# Reading a nanobody interface with a Rap1a immunity protein

The starting design is a 118-residue nanobody modeled against a Rap1a immunity protein domain-containing protein from Polynucleobacter. All structures and effects on binding described here are computed, and none has been tested experimentally.

Target sequence: MKLKCLYMFLSLILSTMAYAQPSMDVNSPSDYLMLTTEQQEIYLRRYLKANAELAATCQPQYDLQRSNDYFVRWINHNPQFLRRNLTSAFTAALMDSCKGQ

Starting nanobody: QVQLVESGGGLVQAGGSLRLSCAASGSFSSFDNVGWYRQAPGKQRDFLAVILSSGITVYADSVKGRFTISRDNAKNTAYLQMNSLKVEDTAVYYCAAVDANTNDPPYWGQGTQVTVSS

In silico complex, binder last:
């Protein structure tokens, strides 16, 4: 068996294995839930920074972990948001947190 | 390299129960977040449940109250307890999991068939 045929065979196997891995688009809460905890914190921190006044008003003294726990529990009670836009879901959850003040 | 293997599927009468298992092996280190999905022929894959590393759970509305997700981190295994099964629950059930120690996208199992007869 020629070495060139072995490389083509190995390359094909690696390509099919890589293709079998699903790509990560994070557009909705259902995508967010299947991130690692560290990746979830990156998305949530970015949102909270862009919405710092609302976050300080609605979730005073929340750290990032507490905000994430709240959001995940909120999605469980609001499953209609699972396939909605992630930023819209964050905003809806954050505004509901204001109601609990 | 990484394998998620679902088991516990089969044929069950409506109103019955099944418990699915998802075992991770190979180079997979440990679960971060773990979820269950299902797909009926010709339909899109549906989200069912996720359990976070924190233990917090999220369920799709269609299964809430009937299905329970759990995990055993020592065994690198997740479970889906399915009660009060309906004919519309008939599908191939998939687990998906993210590795706590890599930046890999979620891994998926090959699925287990669940068939609910009336």
């Amino acid at each position: 068996m020629k070495l060139k045929c072995l490389y083509m065979f190995l390359s094909l196997i690696l390509s099919t294995m890589a293709y079998a891995q699903p790509s990560m688009d994070v557009n909705s809460p259902s995508d967010y839930l299947m991130l690692t905890t560290e990746q979830q914190e990156i998305y949530l921190r970015r949102y909270l920074k862009a919405n710092a006044e609302l976050a300080a008003t609605c979730q005073p003294q929340y750290d990032l972990q507490r905000s994430n726990d709240y959001f995940v529990r909120w999605i469980n009670h609001n499953p209609q948001f699972l396939r909605r836009n992630l930023t819209s879901a964050f905003t809806a959850a954050l505004m509901d947190s204001c109601k609990g003040q | 390299q990484v394998q998620l293997v679902e088991s516990g599927g089969g044929l069950v009468q409506a109103g019955g129960s099944l418990r699915l298992s998802c075992a991770a092996s190979g180079s997979f280190s440990s679960f971060d977040n773990v979820g269950w999905y299902r797909q009926a022929p010709g339909k899109q894959r549906d989200f069912l449940a996720v359990i976070l590393s924190s233990g917090i759970t999220v369920y799709a509305d269609s299964v809430k109250g009937r299905f329970t997700i759990s995990r055993d981190n020592a065994k690198n295994t997740a479970y889906l307890q399915m009660n009060s099964l309906k004919v519309e629950d008939t599908a191939v059930y998939y687990c998906a999991a993210v590795d706590a120690n890599t930046n890999d996208p979620p891994y998926w199992g090959q699925g287990t068939q669940v068939t609910v007869s009336s």

Numbering is sequential along each chain, rather than following an antibody scheme.

The binder's CDR1 sits against the target's L33–T37 stretch, where binder D32 and N33 form hydrogen bonds. CDR2 lays V50, L52, I56 and V58 on a surface formed by target L33 and the helix running through V72 and N76. In CDR3, V98 rests on target T36, and P106 on target M24 and M34. The framework also takes part: its Y37 meets target M34, and its D46 forms a salt bridge with target R83.

Each candidate is made from, and compared with, the best design so far, called the parent.

## G35K, V50A and Y107I

What happens when each of the binder's CDRs takes a mutation: G35K, V50A and Y107I?

Result: The combination is computed to be strongly unfavorable, and no reliable pose emerges. In the parent, G35 grazes target M34, V50 packs against target L33, and Y107 has no lasting target contact. Lysine may crowd a space that suits glycine, and alanine offers less nonpolar surface than valine, but the effects cannot be separated here.

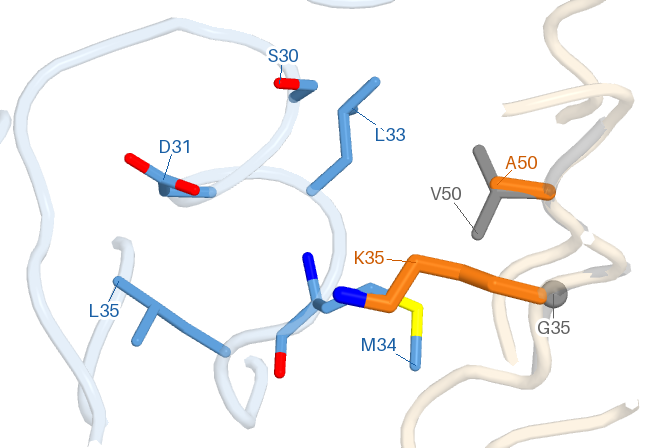
G35K and V50A are overlaid on the parent's pose near target L33, M34 and L35, with old side chains gray, new ones orange and target residues blue. Dashes in these pictures mark polar contacts in a single prediction; the text follows the consensus of the predictions, so the two can differ.

## Y107A

How does Y107A, at the end of CDR3, fare alone?

Result: This mutation is also computed to be strongly unfavorable. The candidate has no dependable pose, although the tyrosine makes no consistent contact with the target. Contacts therefore do not explain the loss. The ring may help hold CDR3 in shape, a role that isoleucine could also have failed to fill in the previous candidate.

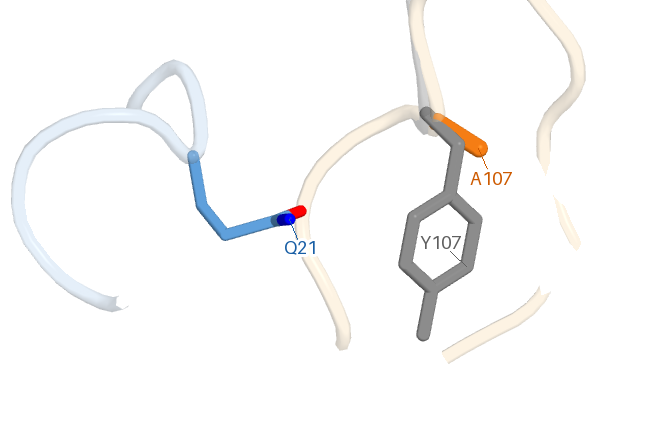
Y107A is overlaid on the parent's pose near target Q21.

## V34L

What does V34L in CDR1 do?

Result: Its computed effect is very unfavorable, leaving the binding pose unresolved. Binder V34 only brushes target M34. This position usually points into a nanobody's core, so the longer leucine may disturb the support beneath binder D32 and N33.

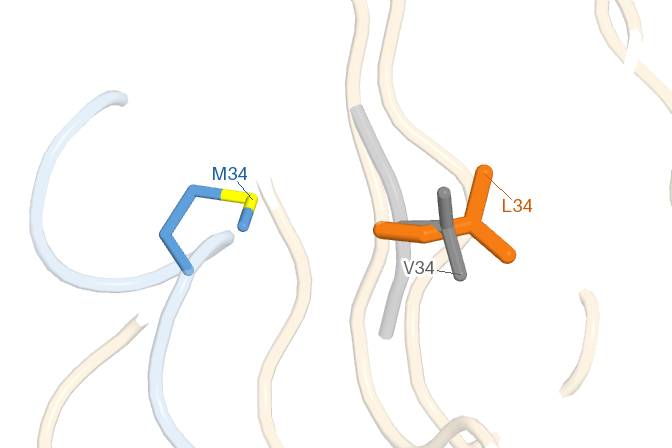
V34L is overlaid on the parent's pose beside target M34.

## Y59K

What follows from Y59K at the end of CDR2?

Result: The change is computed to be unfavorable by a wide margin. The binder adopts a different pose, in which K59 has no persistent target contact. The parent's Y59 hydrogen-bonds to target N76 through its backbone. Lysine has the same backbone atoms, so the aromatic ring may matter indirectly, by holding this strand in position.

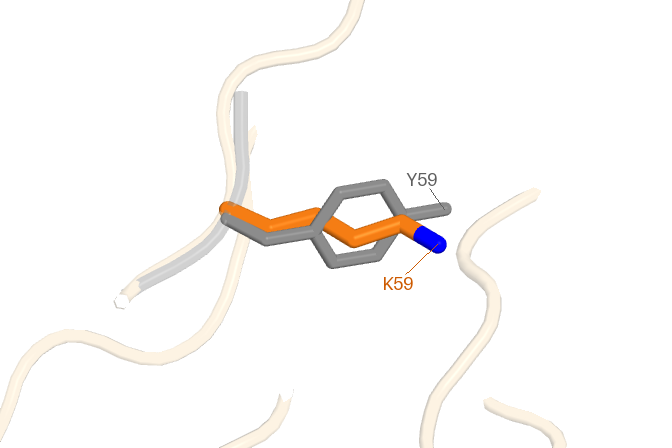
Y59K is shown with the parent overlaid on the candidate's pose, with no target residue near enough to draw.

## N33W

How does CDR1 respond to N33W?

Result: Tryptophan is computed to be highly unfavorable, and the candidate finds no convincing pose. Binder N33 hydrogen-bonds to the backbone of target L33 and L35. A compact amide suits such a close approach to the main chain, whereas a bulky indole probably cannot fit or reproduce that bonding.

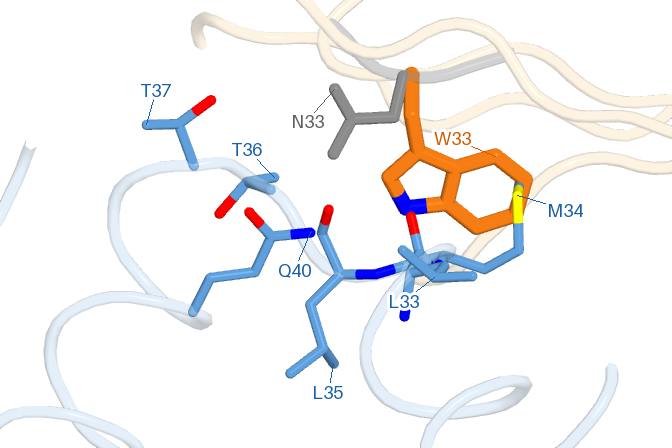
N33W is overlaid on the parent's pose beside target L33, M34, L35 and T36.

## V98P

What is the effect of V98P in CDR3?

Result: Proline is computed to be strongly favorable, and this candidate becomes the parent. Where valine packs only against target T36, proline also reaches target M34 and L35. Binder T102 gains a contact with target Q39, while binder N33 gives up its hydrogen bond to the backbone of target L33. The ring plausibly fits this stretch more closely and also restricts CDR3 to a useful shape.

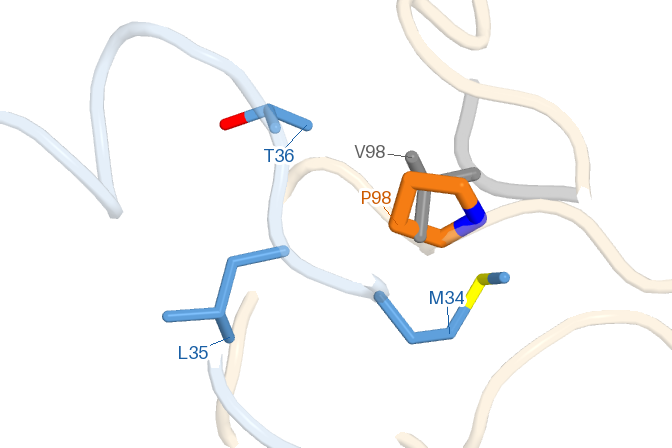
V98P is shown against target M34, L35 and T36.

## S30G

What comes of S30G in CDR1?

Result: The mutation is computed to be roughly neutral and is not kept. Neither serine nor glycine at this binder position engages the target steadily, so the hydroxyl appears dispensable.

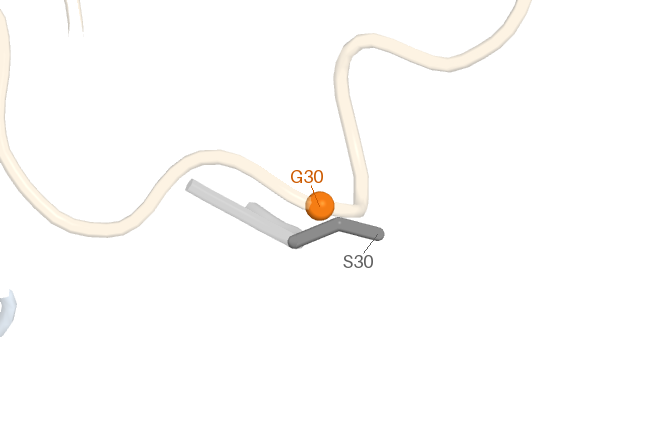
S30G is shown with no target residue near enough to draw.

## V50F, T102H and P105W

How does V50F in CDR2 combine with T102H and P105W in CDR3?

Result: Together they are computed to be very unfavorable. Binder F50 adds target M34 to the existing contact with target L33, and W105 reaches target S23 and M24, where proline had no regular partner. However, H102 loses threonine's contact with target Q39. Binder D46 also loses its salt bridge to target R83, and binder V58 comes off target V72. The added bulk may shift the binder out of register, though no single mutation can be blamed.

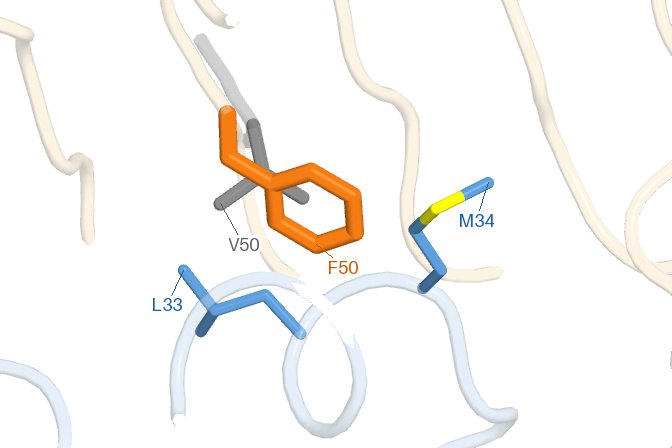
V50F is shown beside target L33 and M34.

## D32Y, L52F and P105I

What happens with D32Y in CDR1, L52F in CDR2 and P105I in CDR3?

Result: This set is computed to be strongly unfavorable and yields no trustworthy pose. In the parent, D32 packs on target T36 and hydrogen-bonds to both the backbone and side chain of target T37. Binder L52 rests on target V72, while P105 has no stable contact. Losing the carboxylate beside that threonine is a plausible cause, but crowding by phenylalanine or a change in CDR3 shape could also contribute.

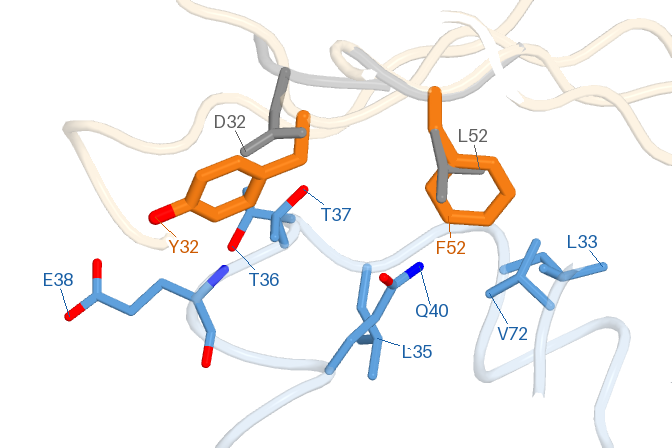
L52F and D32Y are overlaid on the parent's pose near target T36, T37 and V72.

## I56L, N101D and P105G

How does the binder fare with I56L in CDR2 plus N101D and P105G in CDR3?

Result: The combination is computed to be favorable, and all three mutations pass into the new parent. Binder L56 keeps isoleucine's contacts with target D69, V72 and R73. Position 101 still has no steady partner, and G105 only skims target S23.

The clearest change is at unmutated binder N103, which now hydrogen-bonds to target T36 and E38 and, through its backbone, to target Q39. Binder T102 meanwhile leaves that glutamine. Glycine's flexibility may let the loop resettle, but the gain belongs to the set as a whole.

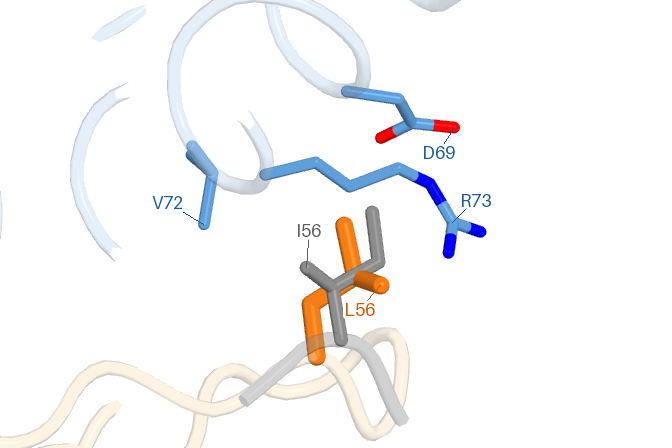
I56L is shown against target D69, V72 and R73.

## D99S

What does D99S in CDR3 change?

Result: It is computed to make little difference, so the parent stays. Aspartate lightly touches target T36, whereas serine forms a backbone hydrogen bond to target Q39. Binder A96 and P106 now pack on target M34, and binder T102 on target Q39, but binder N103 loses its hydrogen bonds. The loop seems to exchange one arrangement for another of similar value.

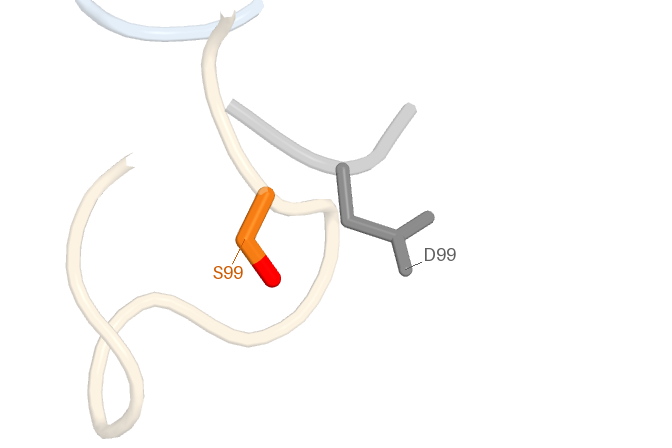
D99S is shown with no target residue near enough to draw.

## N103Y

How does N103Y in CDR3 compare with the parent?

Result: The two are computed to be about equal, and asparagine stays. Tyrosine keeps the packing against target Q39 but gives up the hydrogen bonds to target T36, E38 and Q39. Those bonds may contribute little, or the ring's broad surface may compensate for them.

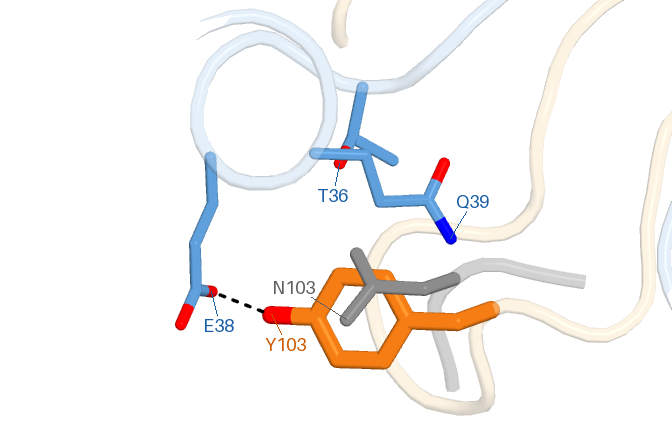
N103Y is shown near target T36, E38 and Q39.

## S53T, Y59F and N103W

What results from S53T and Y59F in CDR2 together with N103W in CDR3?

Result: The computed effect is essentially neutral, and none is carried forward. Binder T53 retains a hydroxyl and the hydrogen bond to target T37. Binder F59 preserves the backbone bond to target N76, which fits the idea that the ring is what lysine lacked. Binder W103 trades asparagine's bonds to target T36 and E38 for packing along target E38, Q39 and I42, while keeping the backbone bond to that glutamine. Small opposing effects could be hidden in the combination.

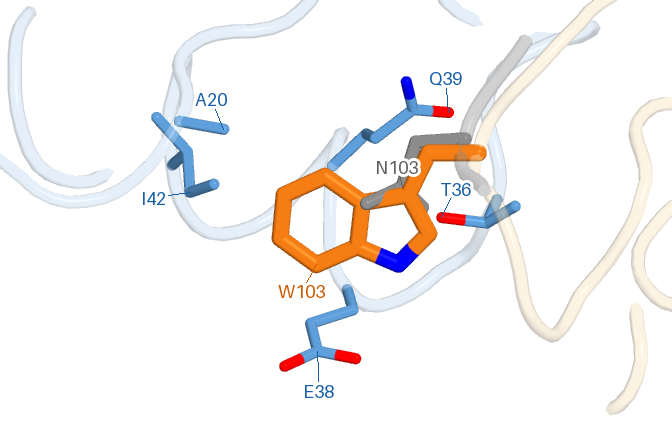
N103W is shown near target E38, Q39 and I42, with the parent overlaid on the candidate's pose.

## N33V, G35M and P106Q

What do N33V and G35M in CDR1 do alongside P106Q in CDR3?

Result: They are computed to be highly unfavorable, with no well-defined pose. Valine's side chain cannot replace the hydrogen bond from binder N33 to the backbone of target L35. Methionine adds bulk where binder G35 grazes target M34, and glutamine replaces a rigid proline lying lightly against target S23 and M34. Any of these could be responsible.

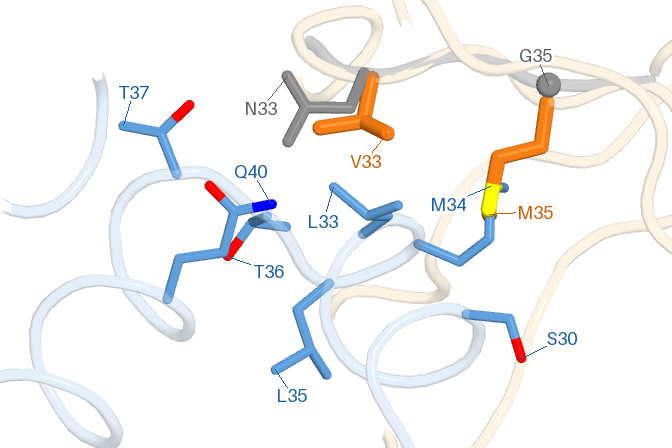
N33V and G35M are overlaid on the parent's pose near target L33, M34 and L35.

## A96L

What is the effect of A96L at the base of CDR3?

Result: Leucine is computed to be about as favorable as alanine and is not adopted. It turns a glancing contact with target M34 into real packing. Binder V50 also gains that methionine and binder F47 gains target L33, but binder Y37 loses its own contact with target M34. Packing appears to be redistributed without a net benefit.

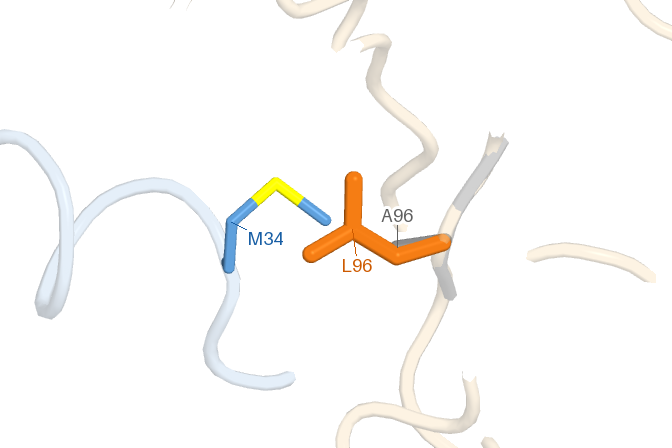
A96L is shown beside target M34.

## V58L

How does CDR2 respond to V58L?

Result: The mutation is computed to be strongly unfavorable, and no reliable pose remains. Binder V58 nestles among target L33, V72, I75, N76 and L82. Leucine is also nonpolar, but it is longer and branches differently, so it probably overfills a pocket that valine already fits.

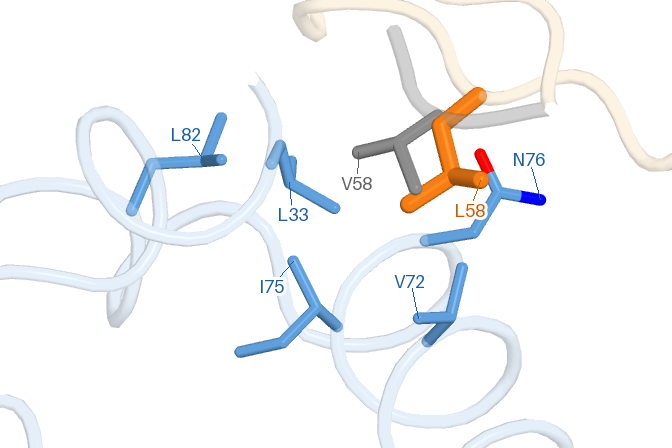
V58L is overlaid on the parent's pose among target L33, V72, I75, N76 and L82.

## The resulting design

The best design carries I56L, V98P, N101D and P105G. Its predicted binding is far more favorable than that of the starting nanobody, and its interface is modeled with confidence.

Final nanobody: QVQLVESGGGLVQAGGSLRLSCAASGSFSSFDNVGWYRQAPGKQRDFLAVILSSGLTVYADSVKGRFTISRDNAKNTAYLQMNSLKVEDTAVYYCAAPDADTNDGPYWGQGTQVTVSS

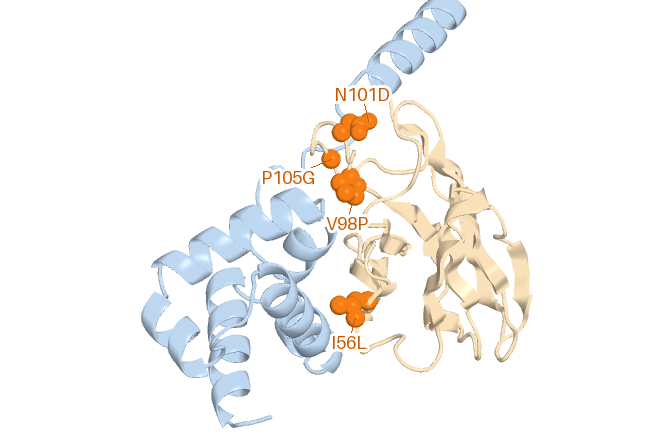
The final complex shows the target in pale blue and the binder in pale orange, with side chains that differ from the start as orange spheres.

## What this target wants from a binder

Along the target's L33–T37 stretch, the predictions favor compact side chains. Binder P98, the only mutation to give a gain alone, covers target M34, L35 and T36. Small polar groups at binder D32, N33 and S53 supply hydrogen bonds to the backbone of target L35 and to target T37.

On the surface around target L33 and V72, they favor closely fitted aliphatic residues: binder V50, L52, L56 and especially V58. The framework completes the modeled interface, with binder Y37 on target M34, F47 on target S30 and L82, and D46 paired with target R83.

Near target E38 and Q39 there is more freedom, since binder position 103 accepts an amide or an aromatic ring with little predicted change.

The predictions disfavor extra bulk at binder positions 33, 34 and 58, and possibly at 35 and 50, which were changed only in combinations. They also favor keeping aromatic rings at binder positions 59 and 107, which may support the binder's shape even though neither side chain has a clear role in contacting the target.